Nanobody variants against UPF0342 protein FC84_GL001246

Target, the Lapidilactobacillus UPF0342 protein FC84_GL001246: MTVNIYDNANEMADALRQLPQFTALQAAFGKMKADPIAYGMYQQMQQIQGELQQKQMSGQEVTDEDVQQLRDLGDKLMKVDMMKDLMDREREMNSVMDEINGIVTKPITDLYRG

Starting nanobody, numbered sequentially along the chain: DVQLVESGGGLVQPGGSLRLSCAASGTTLSIFNSGWFRQAPGKEREFIGGITAVFGNTYYAVSVKGRFTISRDNSKNTLYLQMNSLRPEDTAVYYCAATWSKLISLRSLYDYWGQGTLVTVSS

The two are predicted to dock like this:
């Protein structure tokens, strides 16, 4: 029977959904979504960041005003306590993903001795 | 036209400290997730730490956690790497890089790279 590595990847995704770090991230994001003011600012920040990324990728000028708008919104969001919790949960989840990446890539890394 | 230029590399004794700078032009660093990587002779480029766009959340590889600190000065459009308690195994060419991806530890997802600065830790 041939191993289908994508079945293993899907099983890993299922396991990720059960991790305490993921559950905590999900709860923190849910608290933000339940606050219309915080969630509205988060959505606006995401939209502006996406527009700036598109400008940069297409060679359009990203102006100081564009950047300042994003910074001002980020500064307002950073004053909301639930955003700090969300950032902490994101950091914890990023740490887990880094460990998983290390495990998944180790056979290749070992082959070339790093 | 985005350019990242590292500086501050050099020779340092074990246990010493060094601060690297990465000056950006053609863009504003705070709209990217940014990171530091290093490549020792004969090894693959490895992630050592990063800082997120906007919020400035920092993240470190286990090998440098507690010894290295990343910061960003938005007014100077410059990313810093403070390296303390340096060891011979920290000898490498150090690169700054910037990405649109939320997966800041994955080298293959970085869009912009500096040319590197050499750090040598030798007794």

All structures and changes in binding described here were computed, and none was measured.

Trial 1 made the swap S30W in CDR1 of the starting nanobody, which served as the reference. Ser30 had formed a hydrogen bond with target Arg71. The swap was predicted to be neutral and was not kept. Trp30 lay against target Val67, Leu70 and Arg71, so the added nonpolar contact may have roughly offset the lost hydrogen bond.

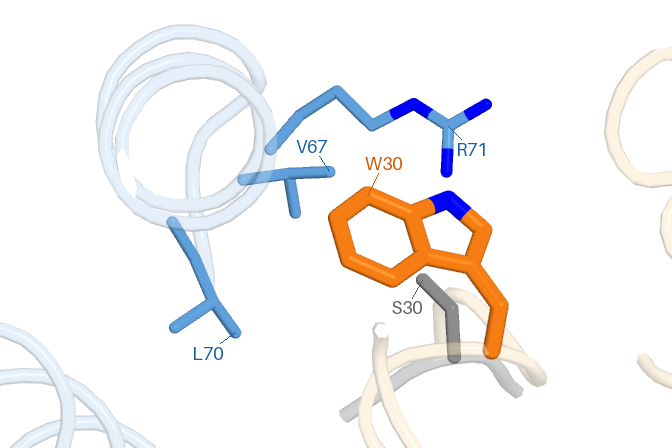
S30W beside target Val67, Leu70 and Arg71, with the old side chain in gray, the new one in orange and target residues in blue. Dashes in these pictures mark polar contacts in a single prediction; the text follows the consensus of the predictions, so the two can differ.

Trial 2 tested G26H in CDR1, where Gly26 had only grazed target Gln56. The predicted effect was neutral, and the reference stayed. His26 formed a hydrogen bond to Gln56 through its backbone, which suggested that the imidazole ring itself added little.

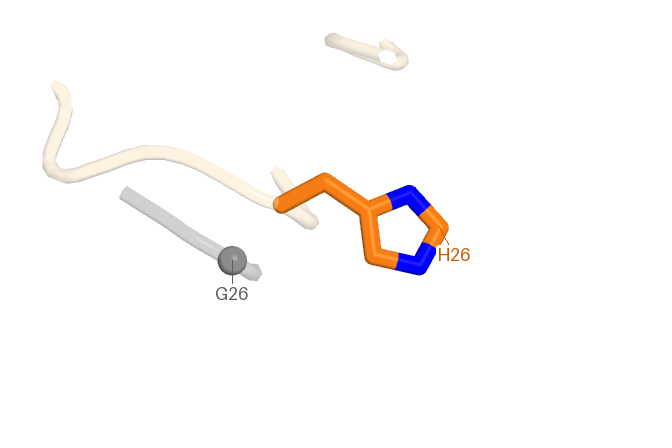
G26H, with no target residue near enough to be drawn.

Trial 3 introduced S105T in CDR3, at a serine that rested against target Asp98. This too was predicted to be neutral, and serine was retained. Thr105 met the same aspartate, so the site appeared to tolerate an extra methyl group on a small hydroxyl side chain.

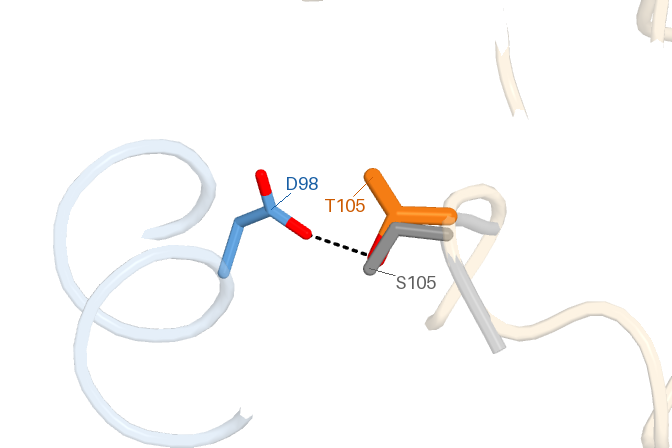
S105T next to target Asp98.

Trial 4 combined I31M/I104T. In CDR1, Ile31 had leaned on target Leu52, while Ile104 in CDR3 had only brushed target Asn94. The pair was predicted to be deleterious and was dropped. The variant could not be placed reliably on the target, leaving no new contacts to interpret. A more flexible side chain at 31 or a smaller, more polar one at 104 could have been responsible.

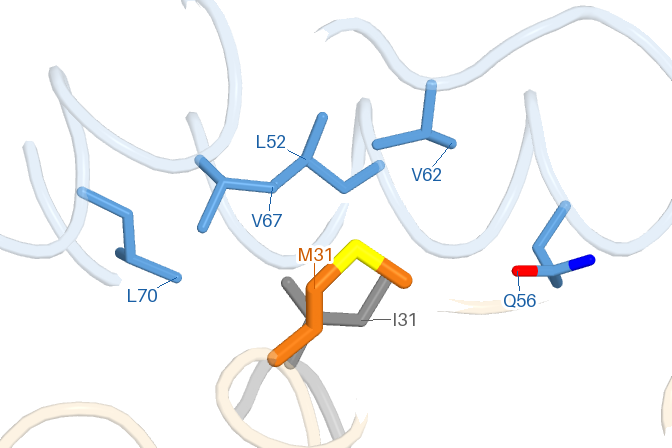
I31M among target Leu52, Gln56, Val62, Val67 and Leu70.

Trial 5 paired T28I/W100D. Thr28 in CDR1 had touched target Val67, and Trp100 in CDR3 had lain against target Gln53 and Gln56. Together the swaps were predicted to be deleterious, so the reference stood. No dependable model of the complex emerged. Removing the hydroxyl at 28 or putting a charge in place of the ring at 100 might have been costly, but the two effects could not be separated.

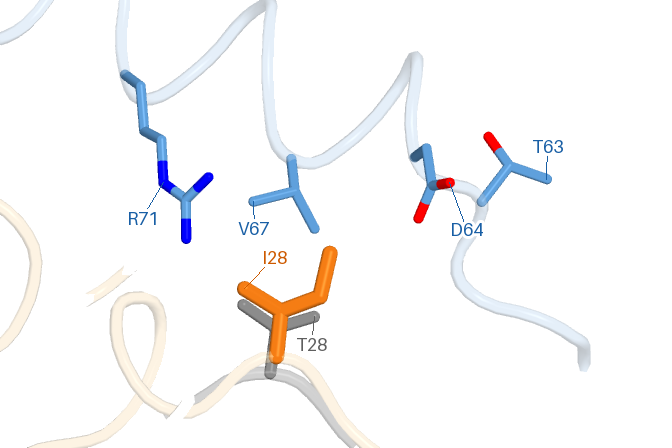
T28I overlaid on the reference pose, near target Thr63, Asp64, Val67 and Arg71.

Trial 6 made S105G, removing the CDR3 side chain that met target Asp98. The swap was predicted to be deleterious and was set aside. How the variant sat on the target was uncertain. Since threonine had been tolerated, glycine may have lacked a useful hydroxyl group or left the loop too flexible.

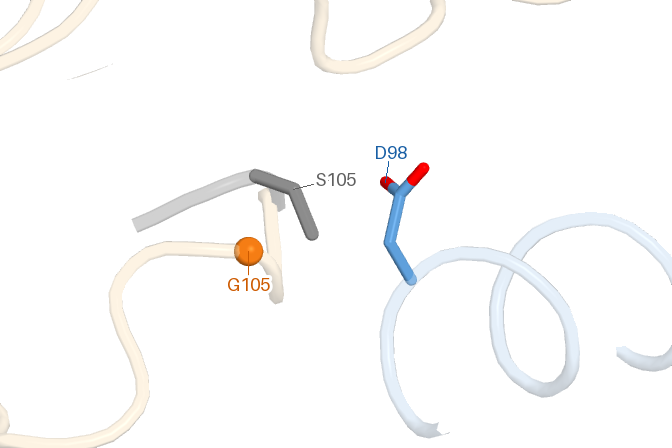
S105G next to target Asp98.

Trial 7 placed N57W in CDR2, where Asn57 had contacted target Met87. The prediction was neutral, leaving the reference unchanged. Trp57 reached target Met78 as well as Met87, while binder Trp100 lost its contact with target Gln56. Aromatic rings generally pair well with methionine, but the wider contact brought no computed advantage here.

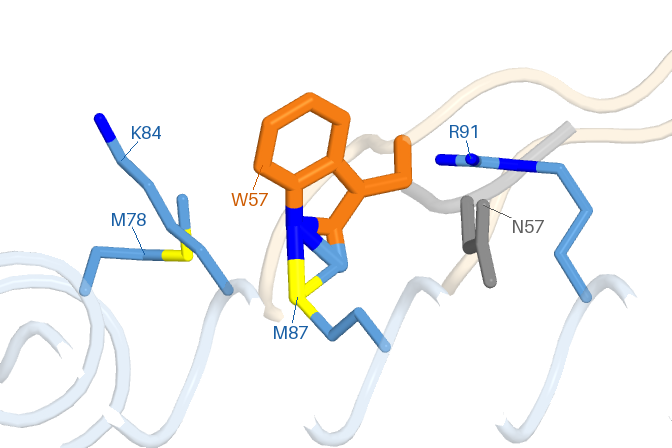
N57W with target Met78, Lys84, Met87 and Arg91.

Trial 8 tested F32H in CDR1, at a phenylalanine in marginal contact with target Gln56. It was predicted to be neutral and was not carried forward. His32 made no consistent contact with the target, and there was probably little interaction to lose at this position in that pose.

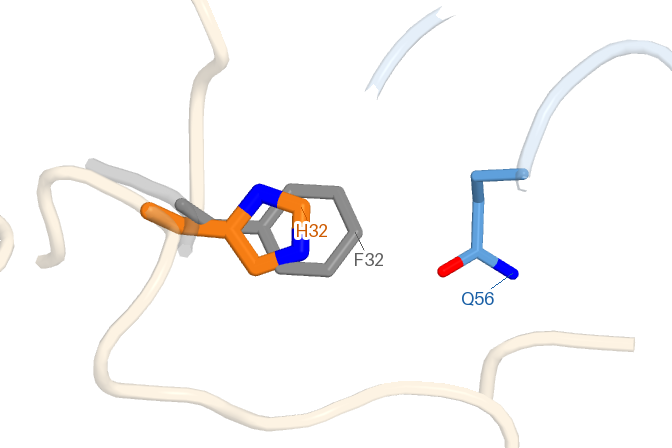
F32H near target Gln56.

Trial 9 made N57F, again replacing the CDR2 asparagine that touched target Met87. Phenylalanine was predicted to be neutral, and the reference held. Like tryptophan, it contacted target Met78 and Met87. The agreement between the two rings suggested that covering more of this methionine surface from position 57 offered little net gain.

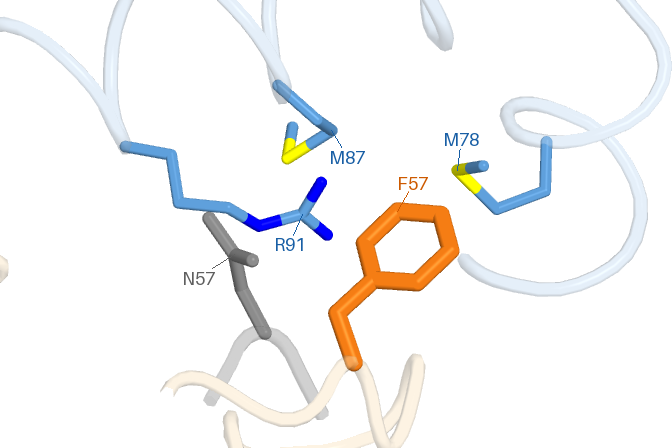
N57F with target Met78, Met87 and Arg91.

Trial 10 introduced S105K at the CDR3 serine beside target Asp98. Lysine was predicted to be deleterious and was discarded. A salt bridge might have seemed plausible, but the variant had no reliable pose in which to look for one. Taken with threonine and glycine, the result suggested a site suited to a small hydroxyl side chain, with too little room for a long, charged one.

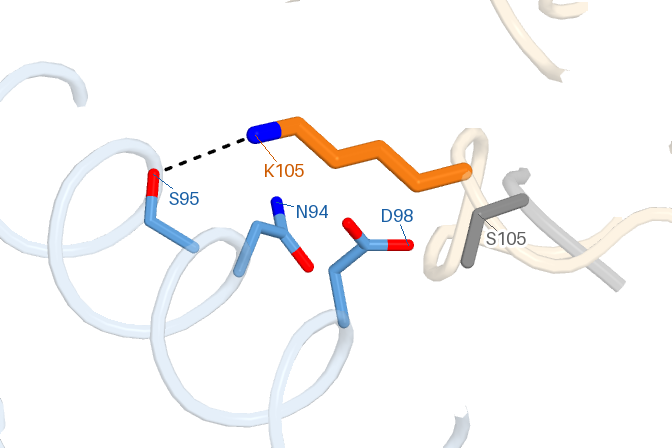
S105K with target Asn94, Ser95 and Asp98.

Trial 11 combined G26M/N57S. Gly26 in CDR1 had been just within reach of target Gln56, and Asn57 in CDR2 had rested on target Met87. The pair was predicted to be beneficial and became the reference. The Met26 backbone formed a hydrogen bond to Gln56, while Ser57 only skimmed target Met87 and Arg91. Binder Thr27 gained contact with target Val62 and Val67, and binder Thr28 traded its Val67 contact for a hydrogen bond to Gln56. Binder Trp100 lost its contacts with target Gln53 and Gln56. A better seating of CDR1 may have explained the gain, though neither swap could be credited alone. His26 had made a similar backbone bond without benefit, so that bond was probably not enough.

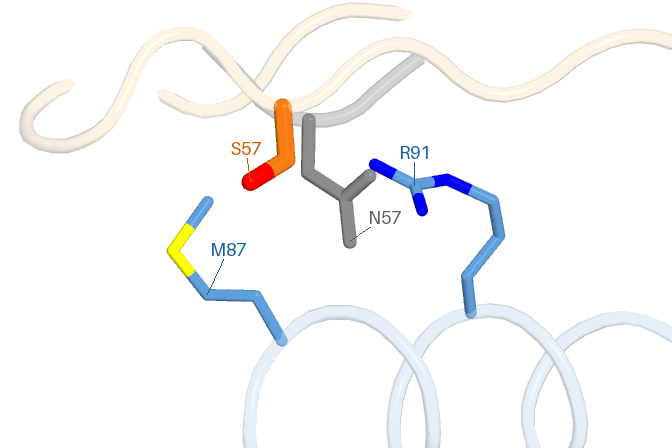
N57S near target Met87 and Arg91.

Trial 12 made Y59P in CDR2. In the new reference, Tyr59 lay against target Arg91 and Asn94. Proline was predicted to be beneficial, and this variant took over as the reference. Pro59 kept both contacts, and binder Ser57 settled against target Met87. In the binder framework, Phe47 and Val62 gained contacts with target Asp98 and Glu99, respectively. The compact, rigid proline may have let this face of the nanobody approach the target helix more closely.

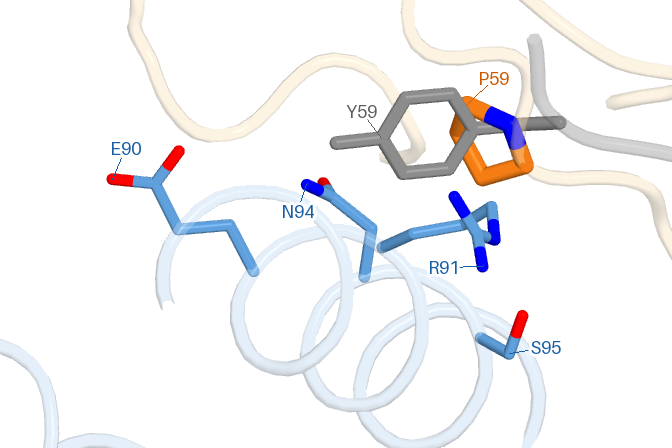
Y59P with target Glu90, Arg91, Asn94 and Ser95.

Trial 13 tested P59E, replacing the proline that met target Arg91 and Asn94. The swap was predicted to be strongly deleterious, so proline stayed. The modelled complex was too uncertain for its contacts to explain the loss. Glutamate would have removed the backbone constraint and put a negative charge near target Glu90, possibly outweighing any attraction to Arg91.

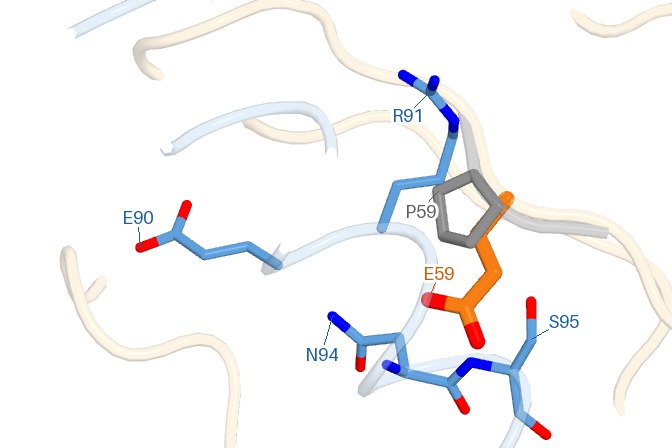
P59E overlaid on the reference pose, with target Glu90, Arg91, Asn94 and Ser95.

Trial 14 introduced W100T in CDR3, where Trp100 by then rested on target Met57. This swap was predicted to be strongly beneficial and was carried into the reference. Thr100 contacted target Gln53. Binder Asp1 gained backbone hydrogen bonds with target Gln56 and binder Leu103 met target Asn94, although binder Lys102 lost a hydrogen bond to target Tyr42. Removing the bulky indole may have allowed CDR3 and the N-terminus to fit more closely. Aspartate, also small, had been part of the deleterious pair in trial 5, but it carried a charge and had been tested with T28I on an earlier reference.

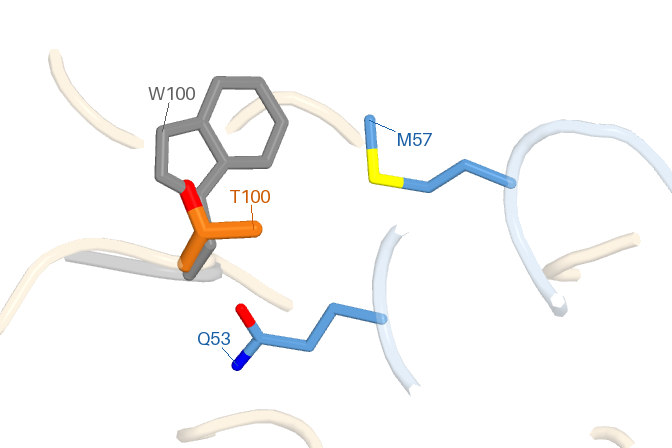
W100T beside target Gln53 and Met57.

Trial 15 paired T27F/S57G. Thr27 in CDR1 had formed a hydrogen bond to target Gln56 and touched target Val62 and Val67, while Ser57 in CDR2 had contacted target Met87. The combination was predicted to be deleterious and was not kept. Phe27 lay against Gln56 without the hydrogen bond or the valine contacts, and Gly57 scarcely reached Met87. Binder Asp1 and Val2 both lost their hold on Gln56. New interactions, from the binder's Thr28 backbone to Gln56, Ile31 to target Gln53 and Ser105 to the target Asp98 backbone, did not compensate. Disruption around Gln56 was a likely cause, though the glycine may have contributed.

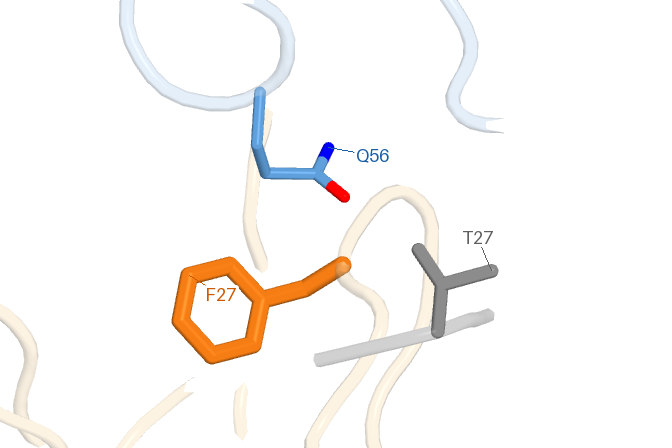
T27F near target Gln56, with the earlier binder overlaid on the new pose.

Trial 16 combined T27I/K102Y. Thr27 had joined its hydrogen bond to target Gln56 with contacts to target Val62 and Val67, and Lys102 in CDR3 had formed a hydrogen bond to target Gln46. These swaps were predicted to be deleterious, and the reference remained. Ile27 made only faint contact with Gln56. Tyr102 lay against target Gln49 and formed a hydrogen bond to it, while its backbone bonded to target Asn94. The binder's Thr28 backbone gained a bond to Gln56, but Asp1 and Val2 again lost theirs or ceased to touch it. That recurring loss suggested that the Thr27 hydroxyl helped organize the region, although position 27 was never changed alone.

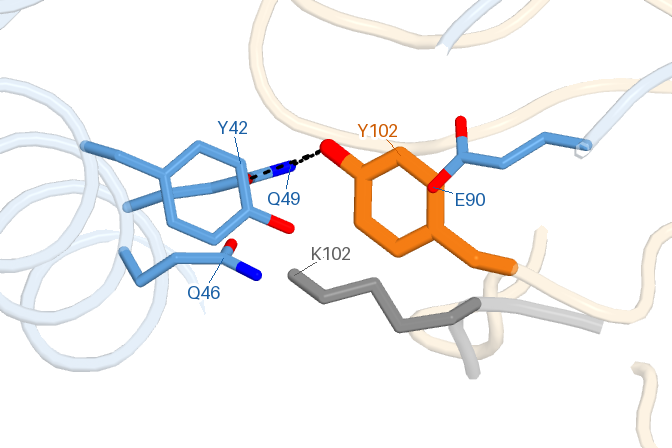
K102Y with target Tyr42, Gln46, Gln49 and Glu90.

The best design overall came from trial 14. It carried G26M/N57S/Y59P/W100T, was predicted to bind far better than the start, and had a confidently modelled interface.

Final nanobody: DVQLVESGGGLVQPGGSLRLSCAASMTTLSIFNSGWFRQAPGKEREFIGGITAVFGSTPYAVSVKGRFTISRDNSKNTLYLQMNSLRPEDTAVYYCAATTSKLISLRSLYDYWGQGTLVTVSS

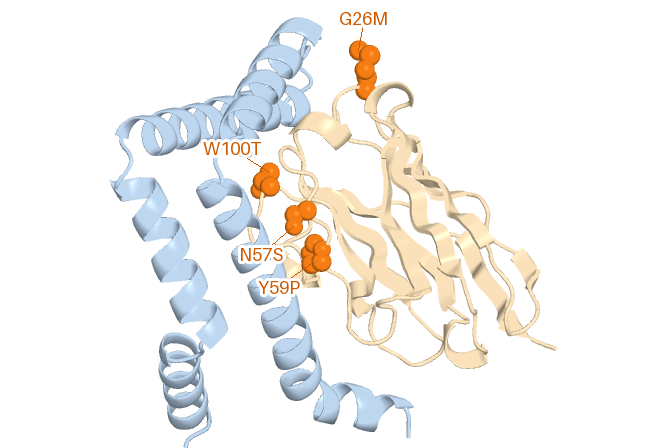
The whole final complex, with the target in pale blue, the binder in pale orange and the side chains that differ from the start as orange spheres.

The predictions favored a binder that surrounded target Gln56 with hydrogen bonds, supplied by the backbones of Asp1 and Met26 and by the small polar side chains of Thr27 and Thr28. Nonpolar binder residues carried the adjoining surface. Ile31 met target Leu52, Val62 and Leu70, and Val54 met target Met45 and Leu70. Phe55 sat among target Met45, Gly74, Leu77, Met78, Met83 and Met87. Binder positions 54 and 55 were never varied, so the case for hydrophobic side chains there rested on modelled contacts alone. In CDR3, Leu103 through Leu106 followed the target helix from Asn94 to Asn101, with Ser105 forming hydrogen bonds to Asn94 and touching target Asp98.

Where single swaps made a difference, the predictions favored compact, uncharged binder residues: proline at 59, threonine at 100, and serine or threonine at 105. Met26 and Ser57 were favored as a pair, whereas large aromatic rings at 30 or 57 added contact without predicted benefit. The predictions argued against glutamate at 59 and against glycine or lysine at 105. Less certainly, because these swaps came in pairs, they also argued against I31M/I104T, T28I/W100D and replacing Thr27 with a larger nonpolar residue.